The target is RWD domain-containing protein 3 from Monopterus albus.

Target sequence: MSEAALEEVSVLPSIYCGQGEFRLIQQSAEDGLLVQINSTVGGETGLDVSLLFNLHPHYPCCPPNISVSSTRLSRTQCHSIRQKLLDQAAALPSEPMVYKLPAWVKIHQREEEEWTAVLLLDHIRSRNRYVGRLEQWTQQLQLAGRLLLGRSILIILQGARADIKEFCHRLKSVKVDVDSSGKKCKERMMKVLIESPSAFCCGHSLQGFVVKNYQSLAELTAAFQDLHMTELYQKILPSLSD

Starting minibinder: GEELRYFFTERTMELVIEHLRFLVREGILSREEYEERLANILEYFGIYRGDFREEFRRRRRRRR

Here is the predicted structure of the unmutated complex.
Amino acid sequence: MSEAALEEVSVLPSIYCGQGEFRLIQQSAEDGLLVQINSTVGGETGLDVSLLFNLHPHYPCCPPNISVSSTRLSRTQCHSIRQKLLDQAAALPSEPMVYKLPAWVKIHQREEEEWTAVLLLDHIRSRNRYVGRLEQWTQQLQLAGRLLLGRSILIILQGARADIKEFCHRLKSVKVDVDSSGKKCKERMMKVLIESPSAFCCGHSLQGFVVKNYQSLAELTAAFQDLHMTELYQKILPSLSD
Amino acid sequence: GEELRYFFTERTMELVIEHLRFLVREGILSREEYEERLANILEYFGIYRGDFREEFRRRRRRRR
């Protein structure tokens, strides 16, 4: 049984210090160490994923064996998490690594989740060209959504969180108009009103990126109702009222 | 505070703390949770939290 493995396992309770978070299941010179680390998914407080790491006597010269189980996740989701953990372990040096691996449960689940964001723009001057640019970006980034044009200019986006962030980055880089000195910048007037997992804010995945005009608050309300986003709309209303 | 003797490698302590800082940057660990885990690590290694940064820097300088 390696000194490095024993030292690592002795430190794990300091890191995984919540009630029920860490357990040493087995310690044997022949079979090595069997360690359980329980984790949460999606920011909930309950422990809902169980990770079992088998540190064979040659660990860390070889990666640990990994088992993933859950009472809340499907078998397919657990298999996906296990595969992600195995991939990370294989990419790491032959050094103690188990203390790093549980983080990838949350990172992987975050990457797998669809997100919804609502953005507020101040105004648009070159409407046809700017709208065409937004449509091109959503196609490139595989985002669905809506551009709602009226008193407020709203962009609804659905897709991977990383792609939504890239869309927002591009928006912040765009010049809109020129001022009296030949320069006018409005990109600081983009606000992210909400950004959350789609499961918490809408009942359906959107298809495509659609541009819609609206002429009243009632029409805007109806647009969000038609998208099954009433709860999300109520959360952003205060930001729209001036 | 008093520096306590303990049995560990400084490399292990450094790697674990660096990982916790990564988790804070990624938004996986809150600053409160980080401080709690840091305190646990320092107590395990016999170092008071208030002195951690100075003691950590001194040990890194003596080890290459």
């Amino acid at each position: 049984m390696s000194e490095a493995a024993l030292e690592e396992v002795s430190v794990l309770p300091s890191i995984y210090c919540g009630q029920g978070e860490f357990r040493l299941i087995q310690q044997s010179a022949e079979d090595g160490l069997l360690v359980q680390i329980n984790s949460t998914v999606g920011g909930e407080t309950g422990l809902d994923v169980s990770l079992l790491f088998n540190l064979h006597p040659h660990y860390p010269c070889c990666p640990p064996n990994i088992s993933v189980s859950s009472t809340r996740l499907s078998r397919t989701q657990c298999h996906s998490i296990r595969q992600k953990l195995l991939d990370q372990a294989a990419a790491l040096p032959s050094e103690p690594m188990v203390y790093k691996l549980p983080a990838w449960v949350k990172i992987h689940q975050r990457e797998e989740e669809e997100w919804t964001a609502v953005l507020l723009l101040d105004h648009i001057r070159s409407r046809n060209r700017y709208v065409g640019r937004l449509e091109q970006w959503t196609q490139q980034l595989q985002l669905a959504g809506r551009l709602l044009l009226g008193r407020s200019i709203l962009i609804i986006l659905q897709g991977a969180r990383a792609d939504i962030k890239e869309f927002c980055h591009r928006l912040k880089s765009v010049k809109v108009d020129v001022d009296s000195s030949g320069k006018k910048c409005k990109e600081r007037m983009m606000k992210v009103l909400i950004e959350s997992p789609s499961a918490f804010c809408c009942g359906h995945s959107l298809q495509g990126f659609v541009v819609k005009n609206y002429q009243s608050l009632a029409e805007l309300t109806a647009a969000f109702q038609d998208l099954h986003m009433t709860e999300l709309y109520q959360k952003i209303l205060p930001s729209l009222s001036d | 505070g008093e520096e306590l003797r303990y049995f560990f490698t400084e490399r292990t302590m450094e790697l674990v703390i660096e990982h916790l800082r990564f988790l804070v940057r990624e938004g996986i660990l809150s600053r409160e949770e980080y401080e709690e885990r840091l305190a646990n690590i320092l107590e395990y290694f016999g170092i008071y939290r208030g002195d951690f940064r100075e003691e950590f820097r001194r040990r890194r300088r003596r080890r290459r």

All structures and binding changes described here were predicted by computation, and none was observed in an experiment.

We begin in the binder's first helix, where His19 rested against the target's Tyr99 and Lys100. The first candidate changed His19 to Glu. Computed binding went down sharply, and the starting design remained the current lead. The complex could no longer be placed reliably, so there were no new contacts to read. Perhaps a small acid was a poor substitute for a ring beside that tyrosine, even with a lysine nearby.

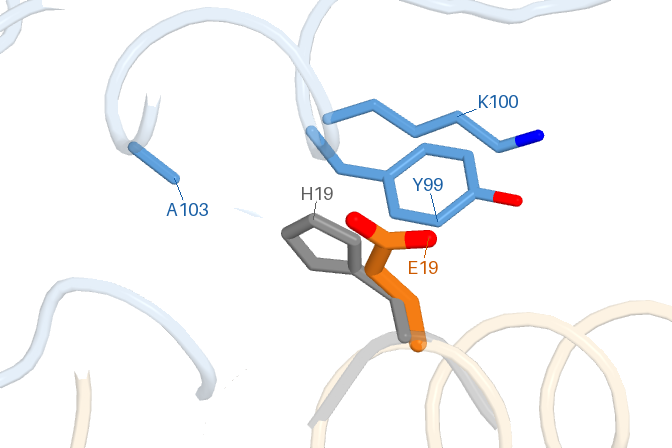
His19 to Glu near the target's Tyr99, Lys100 and Ala103, with the old side chain gray, the new one orange and target residues blue. Throughout, dashed lines are the polar contacts of just the one model drawn; the discussion ignores those that don't recur across predictions.

Next came two mutations, Leu23 to Met and Ile28 to Leu. The binder's Leu23 only grazed the target's Ala103, while Ile28, in the following loop, lay against the target's Ile107. Predicted affinity increased, and this became the current lead. Met23 now settled onto Ala103, and Leu28 spanned the target's Ala103, Lys106 and Ile107. Together they probably covered this greasy helix face more fully, though neither can be credited alone.

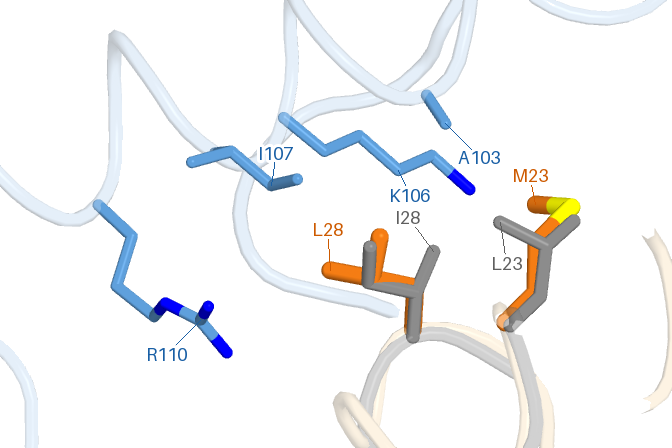
Leu23 to Met and Ile28 to Leu, beside the target's Ala103, Lys106, Ile107 and Arg110.

Over in the binder's third helix, Arg59 had no lasting contact with the target. Changing Arg59 to Gly was predicted to be harmless but brought no gain, and the lead stood. Glycine made no contact either, so the lost charge apparently mattered little.

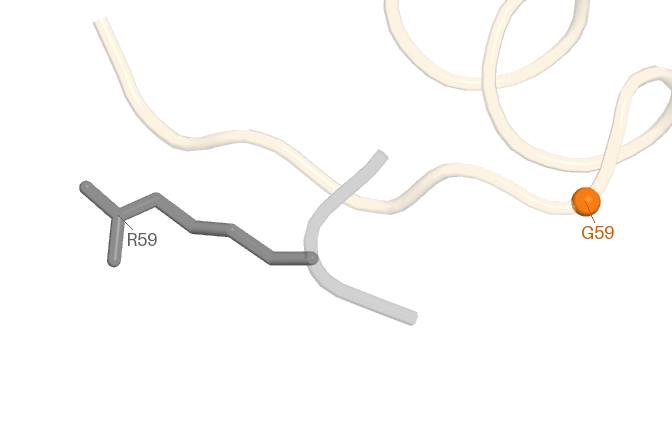
Arg59 to Gly, with the old binder overlaid on the new pose and no target residue close enough to draw.

The same unengaged position was then changed from Arg59 to Val. Computed binding held level, and the mutation was not kept. Valine also stayed clear of the target, presumably with nothing in reach to stick to.

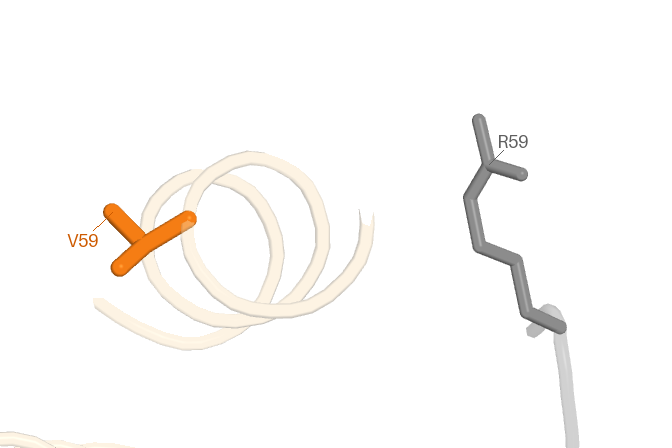
Arg59 to Val, with the old binder overlaid on the new pose and no target residue in range.

Back in the first helix, a candidate combined Val16 to Leu with His19 to Gln. Val16 touched the target's Val11, Ile15 and Tyr99, and His19 its Tyr99 and Lys100. In silico, the pair matched the current lead without replacing it. Gln19 kept both partners, but Leu16 lost Ile15, and the binder's Met23 left Ala103. Meanwhile, the binder's Leu15 reached Tyr99 and its Tyr44 reached Val11, so gains and losses may have cancelled.

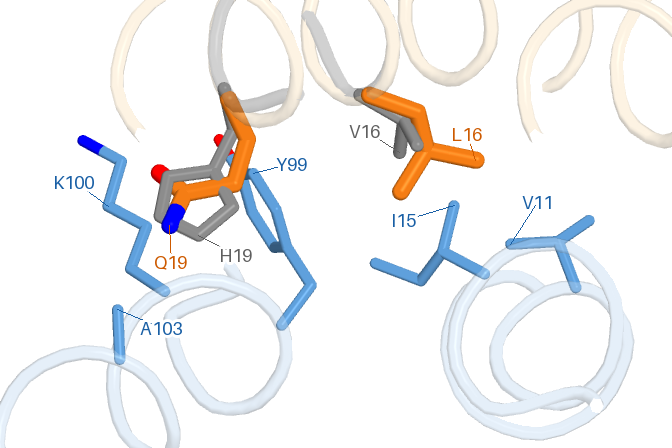
Val16 to Leu and His19 to Gln, with the target's Val11, Ile15, Tyr99, Lys100 and Ala103.

His19 to Gln was then paired with Arg59 to Val, changing one residue that touched the target's Tyr99 and Lys100 and one that stood clear. This candidate badly underperformed the lead in silico. Gln19 kept its neighbors and Val59 found none, but the binder moved. Its Val16 left the target's Tyr99, its Arg37 stopped pressing on Ile15, and its Asn40 lost a hydrogen bond to the backbone of Ser14. Since Val59 alone had been neutral, suspicion fell on the glutamine.

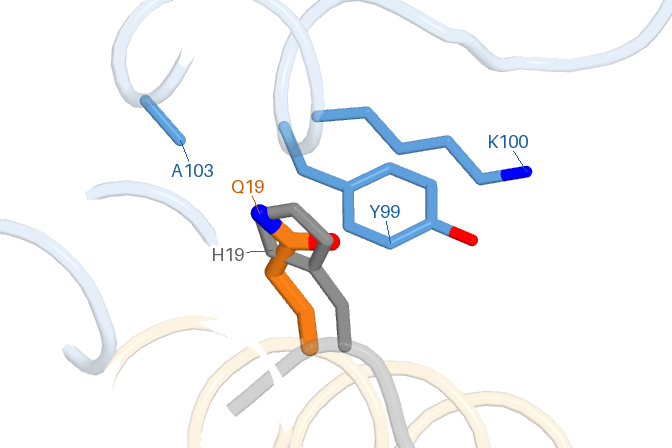
His19 to Gln, with the target's Tyr99, Lys100 and Ala103.

Another candidate carried Leu20 to His and Arg59 to Leu. Leu20, in the first helix, sat against the target's Ile15, and Arg59 was off the interface. Predicted affinity decreased steeply, so neither mutation was kept. His20 still met Ile15, but the binder's Phe8 lost the target's Val11, and its Asn40 lost the bond to Ser14. A rigid ring may have fitted worse than leucine, although it was not tested alone.

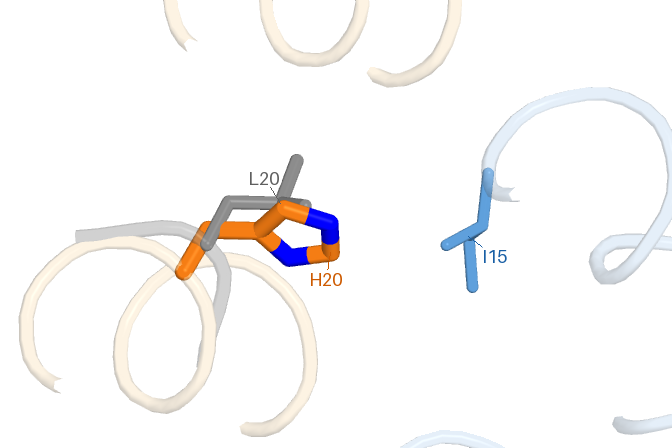
Leu20 to His, next to the target's Ile15.

Then came Arg60 to Lys, at another third-helix position with no stable target partner. The mutation was expected neither to help nor to hurt, and the lead was unchanged. Lysine preserved the positive charge and likewise stayed off the target.

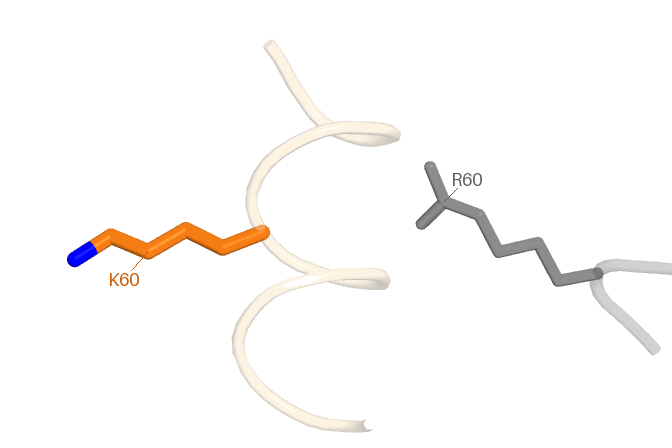
Arg60 to Lys, with the old binder overlaid on the new pose and no target residue near enough to show.

Arg57 to Leu and Arg63 to Tyr replaced two more arginines in that helix, neither engaged with the target. Computed binding was essentially unchanged, and both were set aside. The new side chains found no partners, suggesting that this stretch lay outside the binding surface.

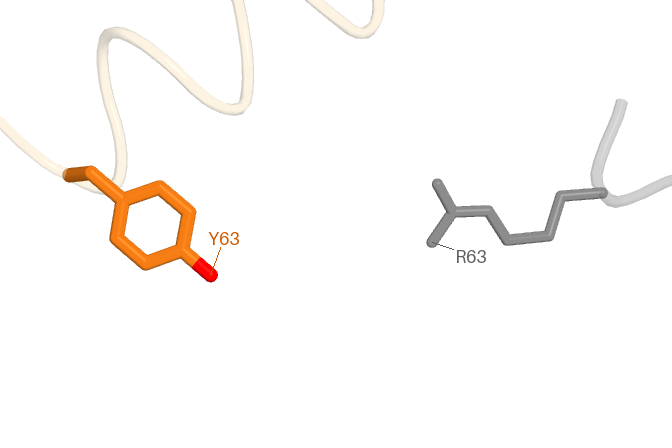
Arg63 to Tyr, with the old binder overlaid on the new pose and no target residue within drawing distance.

Now consider the binder's N-terminal loop, where Glu2 had no persistent hold on the target. The next mutation was Glu2 to Leu. It was predicted to be helpful and gave a new current lead. Leu2 lay along the target's strand residues Leu24, Ile25 and Gln26, and its backbone hydrogen-bonded to that of Leu24. Leucine is easier to bury than glutamate, which probably let the loop settle close enough for the backbones to pair.

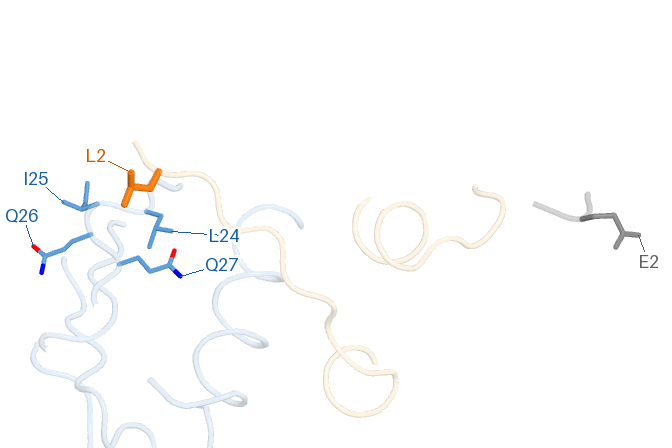
Glu2 to Leu beside the target's Leu24, Ile25, Gln26 and Gln27, with the old binder overlaid on the new pose.

On that lead came Phe8 to Ile and Glu26 to His. Phe8, in the same loop, touched the target's Glu7 and Val11. Glu26, in the first helix, held the target's Arg110 through a salt bridge and a backbone hydrogen bond. Computed binding went down a long way, and the pair was dropped. Ile8 kept both contacts, while His26 kept the hydrogen bond and touched the target's Ile107 but lost the salt bridge. The binder's Leu2 also lost its backbone pairing. Removing the acid opposite an arginine was a plausible cause, though this candidate could not separate the mutations.

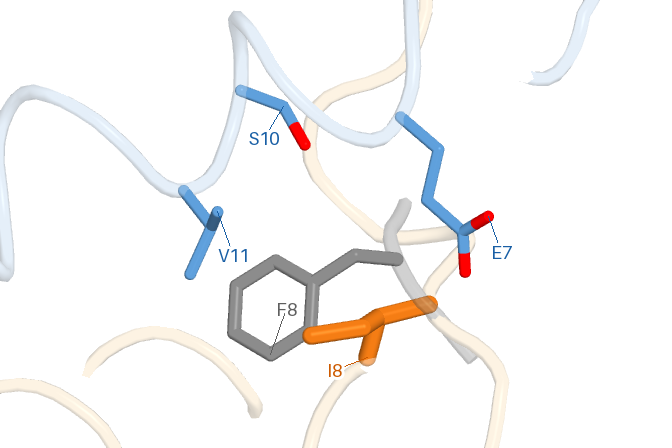
Phe8 to Ile, with the target's Glu7, Ser10 and Val11.

His19 to Gln was next tried alone, again replacing the ring against the target's Tyr99 and Lys100. It was predicted to be very harmful, and the lead stayed. Glutamine touched both residues, yet the binder's Val16 left Tyr99, and backbone hydrogen bonds from its Leu2 and Tyr6 to the target's Leu24 and Ser10 disappeared. Histidine may have helped seat the whole binder, a job glutamine had seemed to manage only alongside Leu16.

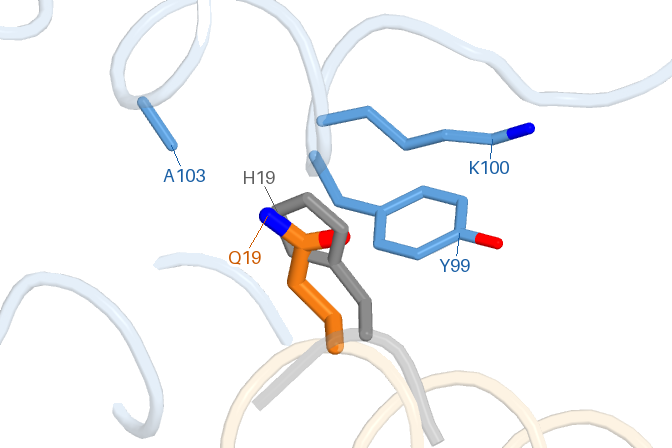
His19 to Gln as a single mutation, near the target's Tyr99, Lys100 and Ala103.

Just before the first helix, the binder's Thr9 leaned on the target's Glu7 and hydrogen-bonded to it. With Thr9 to Ser, predicted affinity barely moved, and threonine was retained. Serine gave up the close packing but still hydrogen-bonded to Glu7, so the hydroxyl probably mattered more than the methyl group.

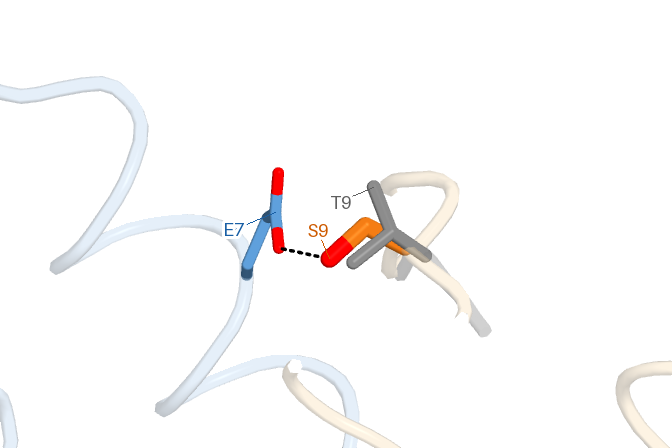
Thr9 to Ser, beside the target's Glu7.

Phe8 to Ile then returned by itself, replacing the ring that touched the target's Glu7 and Val11. This candidate outperformed the current lead in silico and took its place. Ile8 touched only Glu7, and the binder's Tyr44 gained a hydrogen bond to the target's Ser10, while Leu2 lost the target's Ile25 and Val16 its Val11. Those contacts do not clearly explain the gain. The result did suggest that the earlier pair had suffered from His26, alone or in combination.

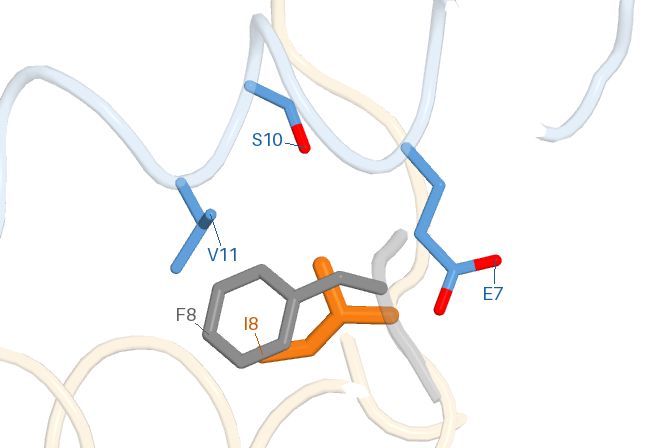
Phe8 to Ile as a single mutation, near the target's Glu7, Ser10 and Val11.

Two loop positions changed next, Leu4 to Tyr and Leu28 to Thr. Leu4 nestled against the target's Leu6 and Val9, and Leu28 against its Ala103 and Ile107. The pair was expected to hurt considerably and was not kept. Tyr4 turned to the target's Leu24 and Gln27, while the binder's Leu2 lost its packing against Leu24 and Gln26. Thr28 left Ala103, touching Ile107 and Lys106 and making a backbone hydrogen bond with that lysine. Either tyrosine's bulk or threonine's smaller, more polar side chain could have spoiled a hydrophobic fit.

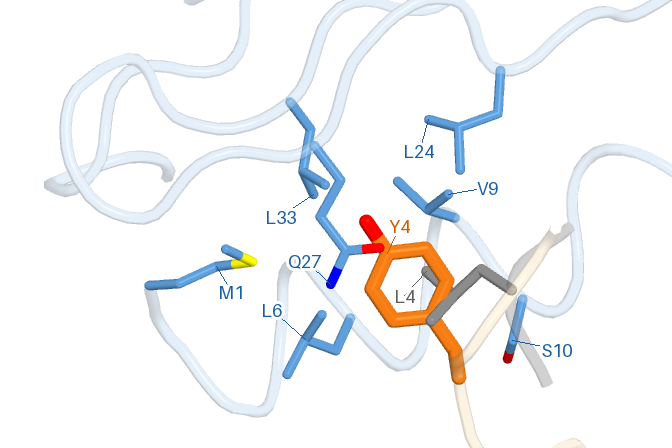
Leu4 to Tyr, among target residues including Leu6, Val9, Leu24 and Gln27.

His19 to Gln was also combined with Leu20 to Phe. The old residues touched the target's Tyr99 and Lys100, and its Ile15, respectively. Predicted affinity decreased greatly, leaving the lead in place. Gln19 traded Lys100 for Ile15 and hydrogen-bonded to the backbone of Tyr99. Phe20 stayed on Ile15, but the binder's Leu4 and Tyr6 came away from the target's Leu6. Given glutamine's history, the phenylalanine could not be blamed with any certainty.

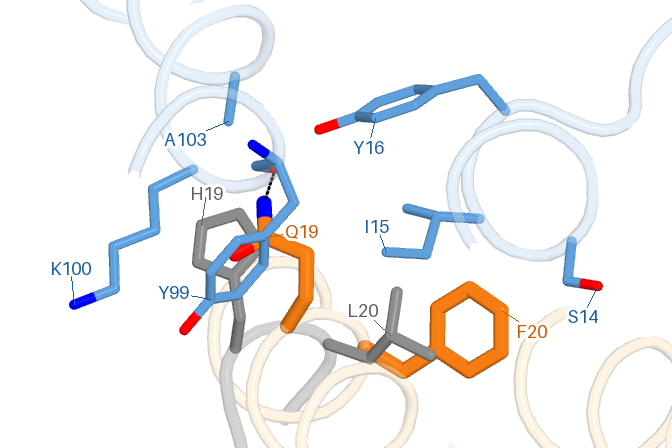
His19 to Gln and Leu20 to Phe, with target residues including Ile15, Tyr99 and Lys100.

His19 to Gln was then made alone in the Ile8 lead, where histidine still met the target's Tyr99 and Lys100. Computed binding went down heavily, and histidine stayed. Gln19 kept both neighbors, but the binder's Val16, Arg37 and Asn40 lost contacts with the target's Tyr99, Ile15 and Ser14, respectively. Touching the same residues was apparently not enough to hold the binder in the same way.

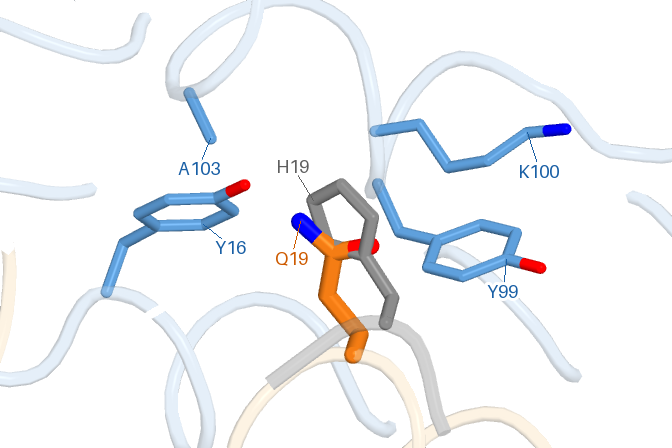
His19 to Gln in the Ile8 lead, beside the target's Tyr16, Tyr99, Lys100 and Ala103.

The best design overall carried Glu2 to Leu, Phe8 to Ile, Leu23 to Met and Ile28 to Leu. It far outperformed the start in silico, with a confidently modelled interface.

Final design: GLELRYFITERTMELVIEHLRFMVREGLLSREEYEERLANILEYFGIYRGDFREEFRRRRRRRR

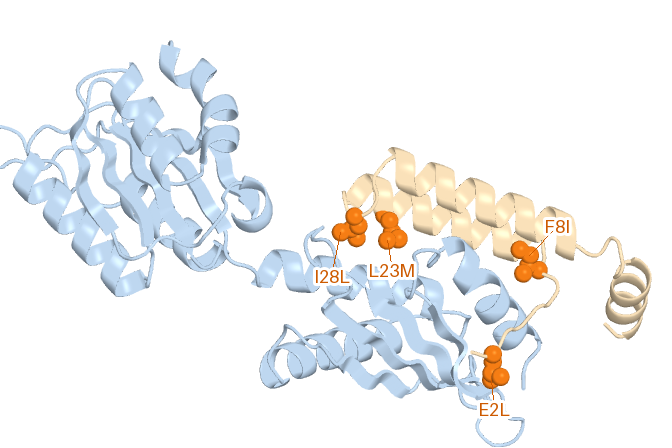
The whole final complex, with the target pale blue, the binder pale orange and the changed side chains as orange spheres.

So what does this target want? The predictions favor hydrophobic side chains along its surface: the binder's Leu2 on the target's Leu24 strand, Leu4 on Leu6 and Val9, Val16 and Leu20 on Ile15, and Met23 and Leu28 around Ala103, with Leu28 also covering Ile107. At binder position 8, they prefer isoleucine to phenylalanine.

Among polar residues, they favor His19 against the target's Tyr99 and Lys100, a hydroxyl at position 9 for its Glu7, and probably an acid at 26 for its Arg110. The binder's Arg37, Asn40 and Tyr44 also hydrogen-bonded to the target's Ile15, Ser14 and Ser10, though they were never varied.

The predictions argue most clearly against replacing His19 with glutamate or glutamine, the latter tolerated only alongside Leu16. They caution more tentatively against rings at binder positions 4, 20 and 26 and threonine at 28, all tried only in pairs. Mutating the third helix's arginines offered no predicted gain.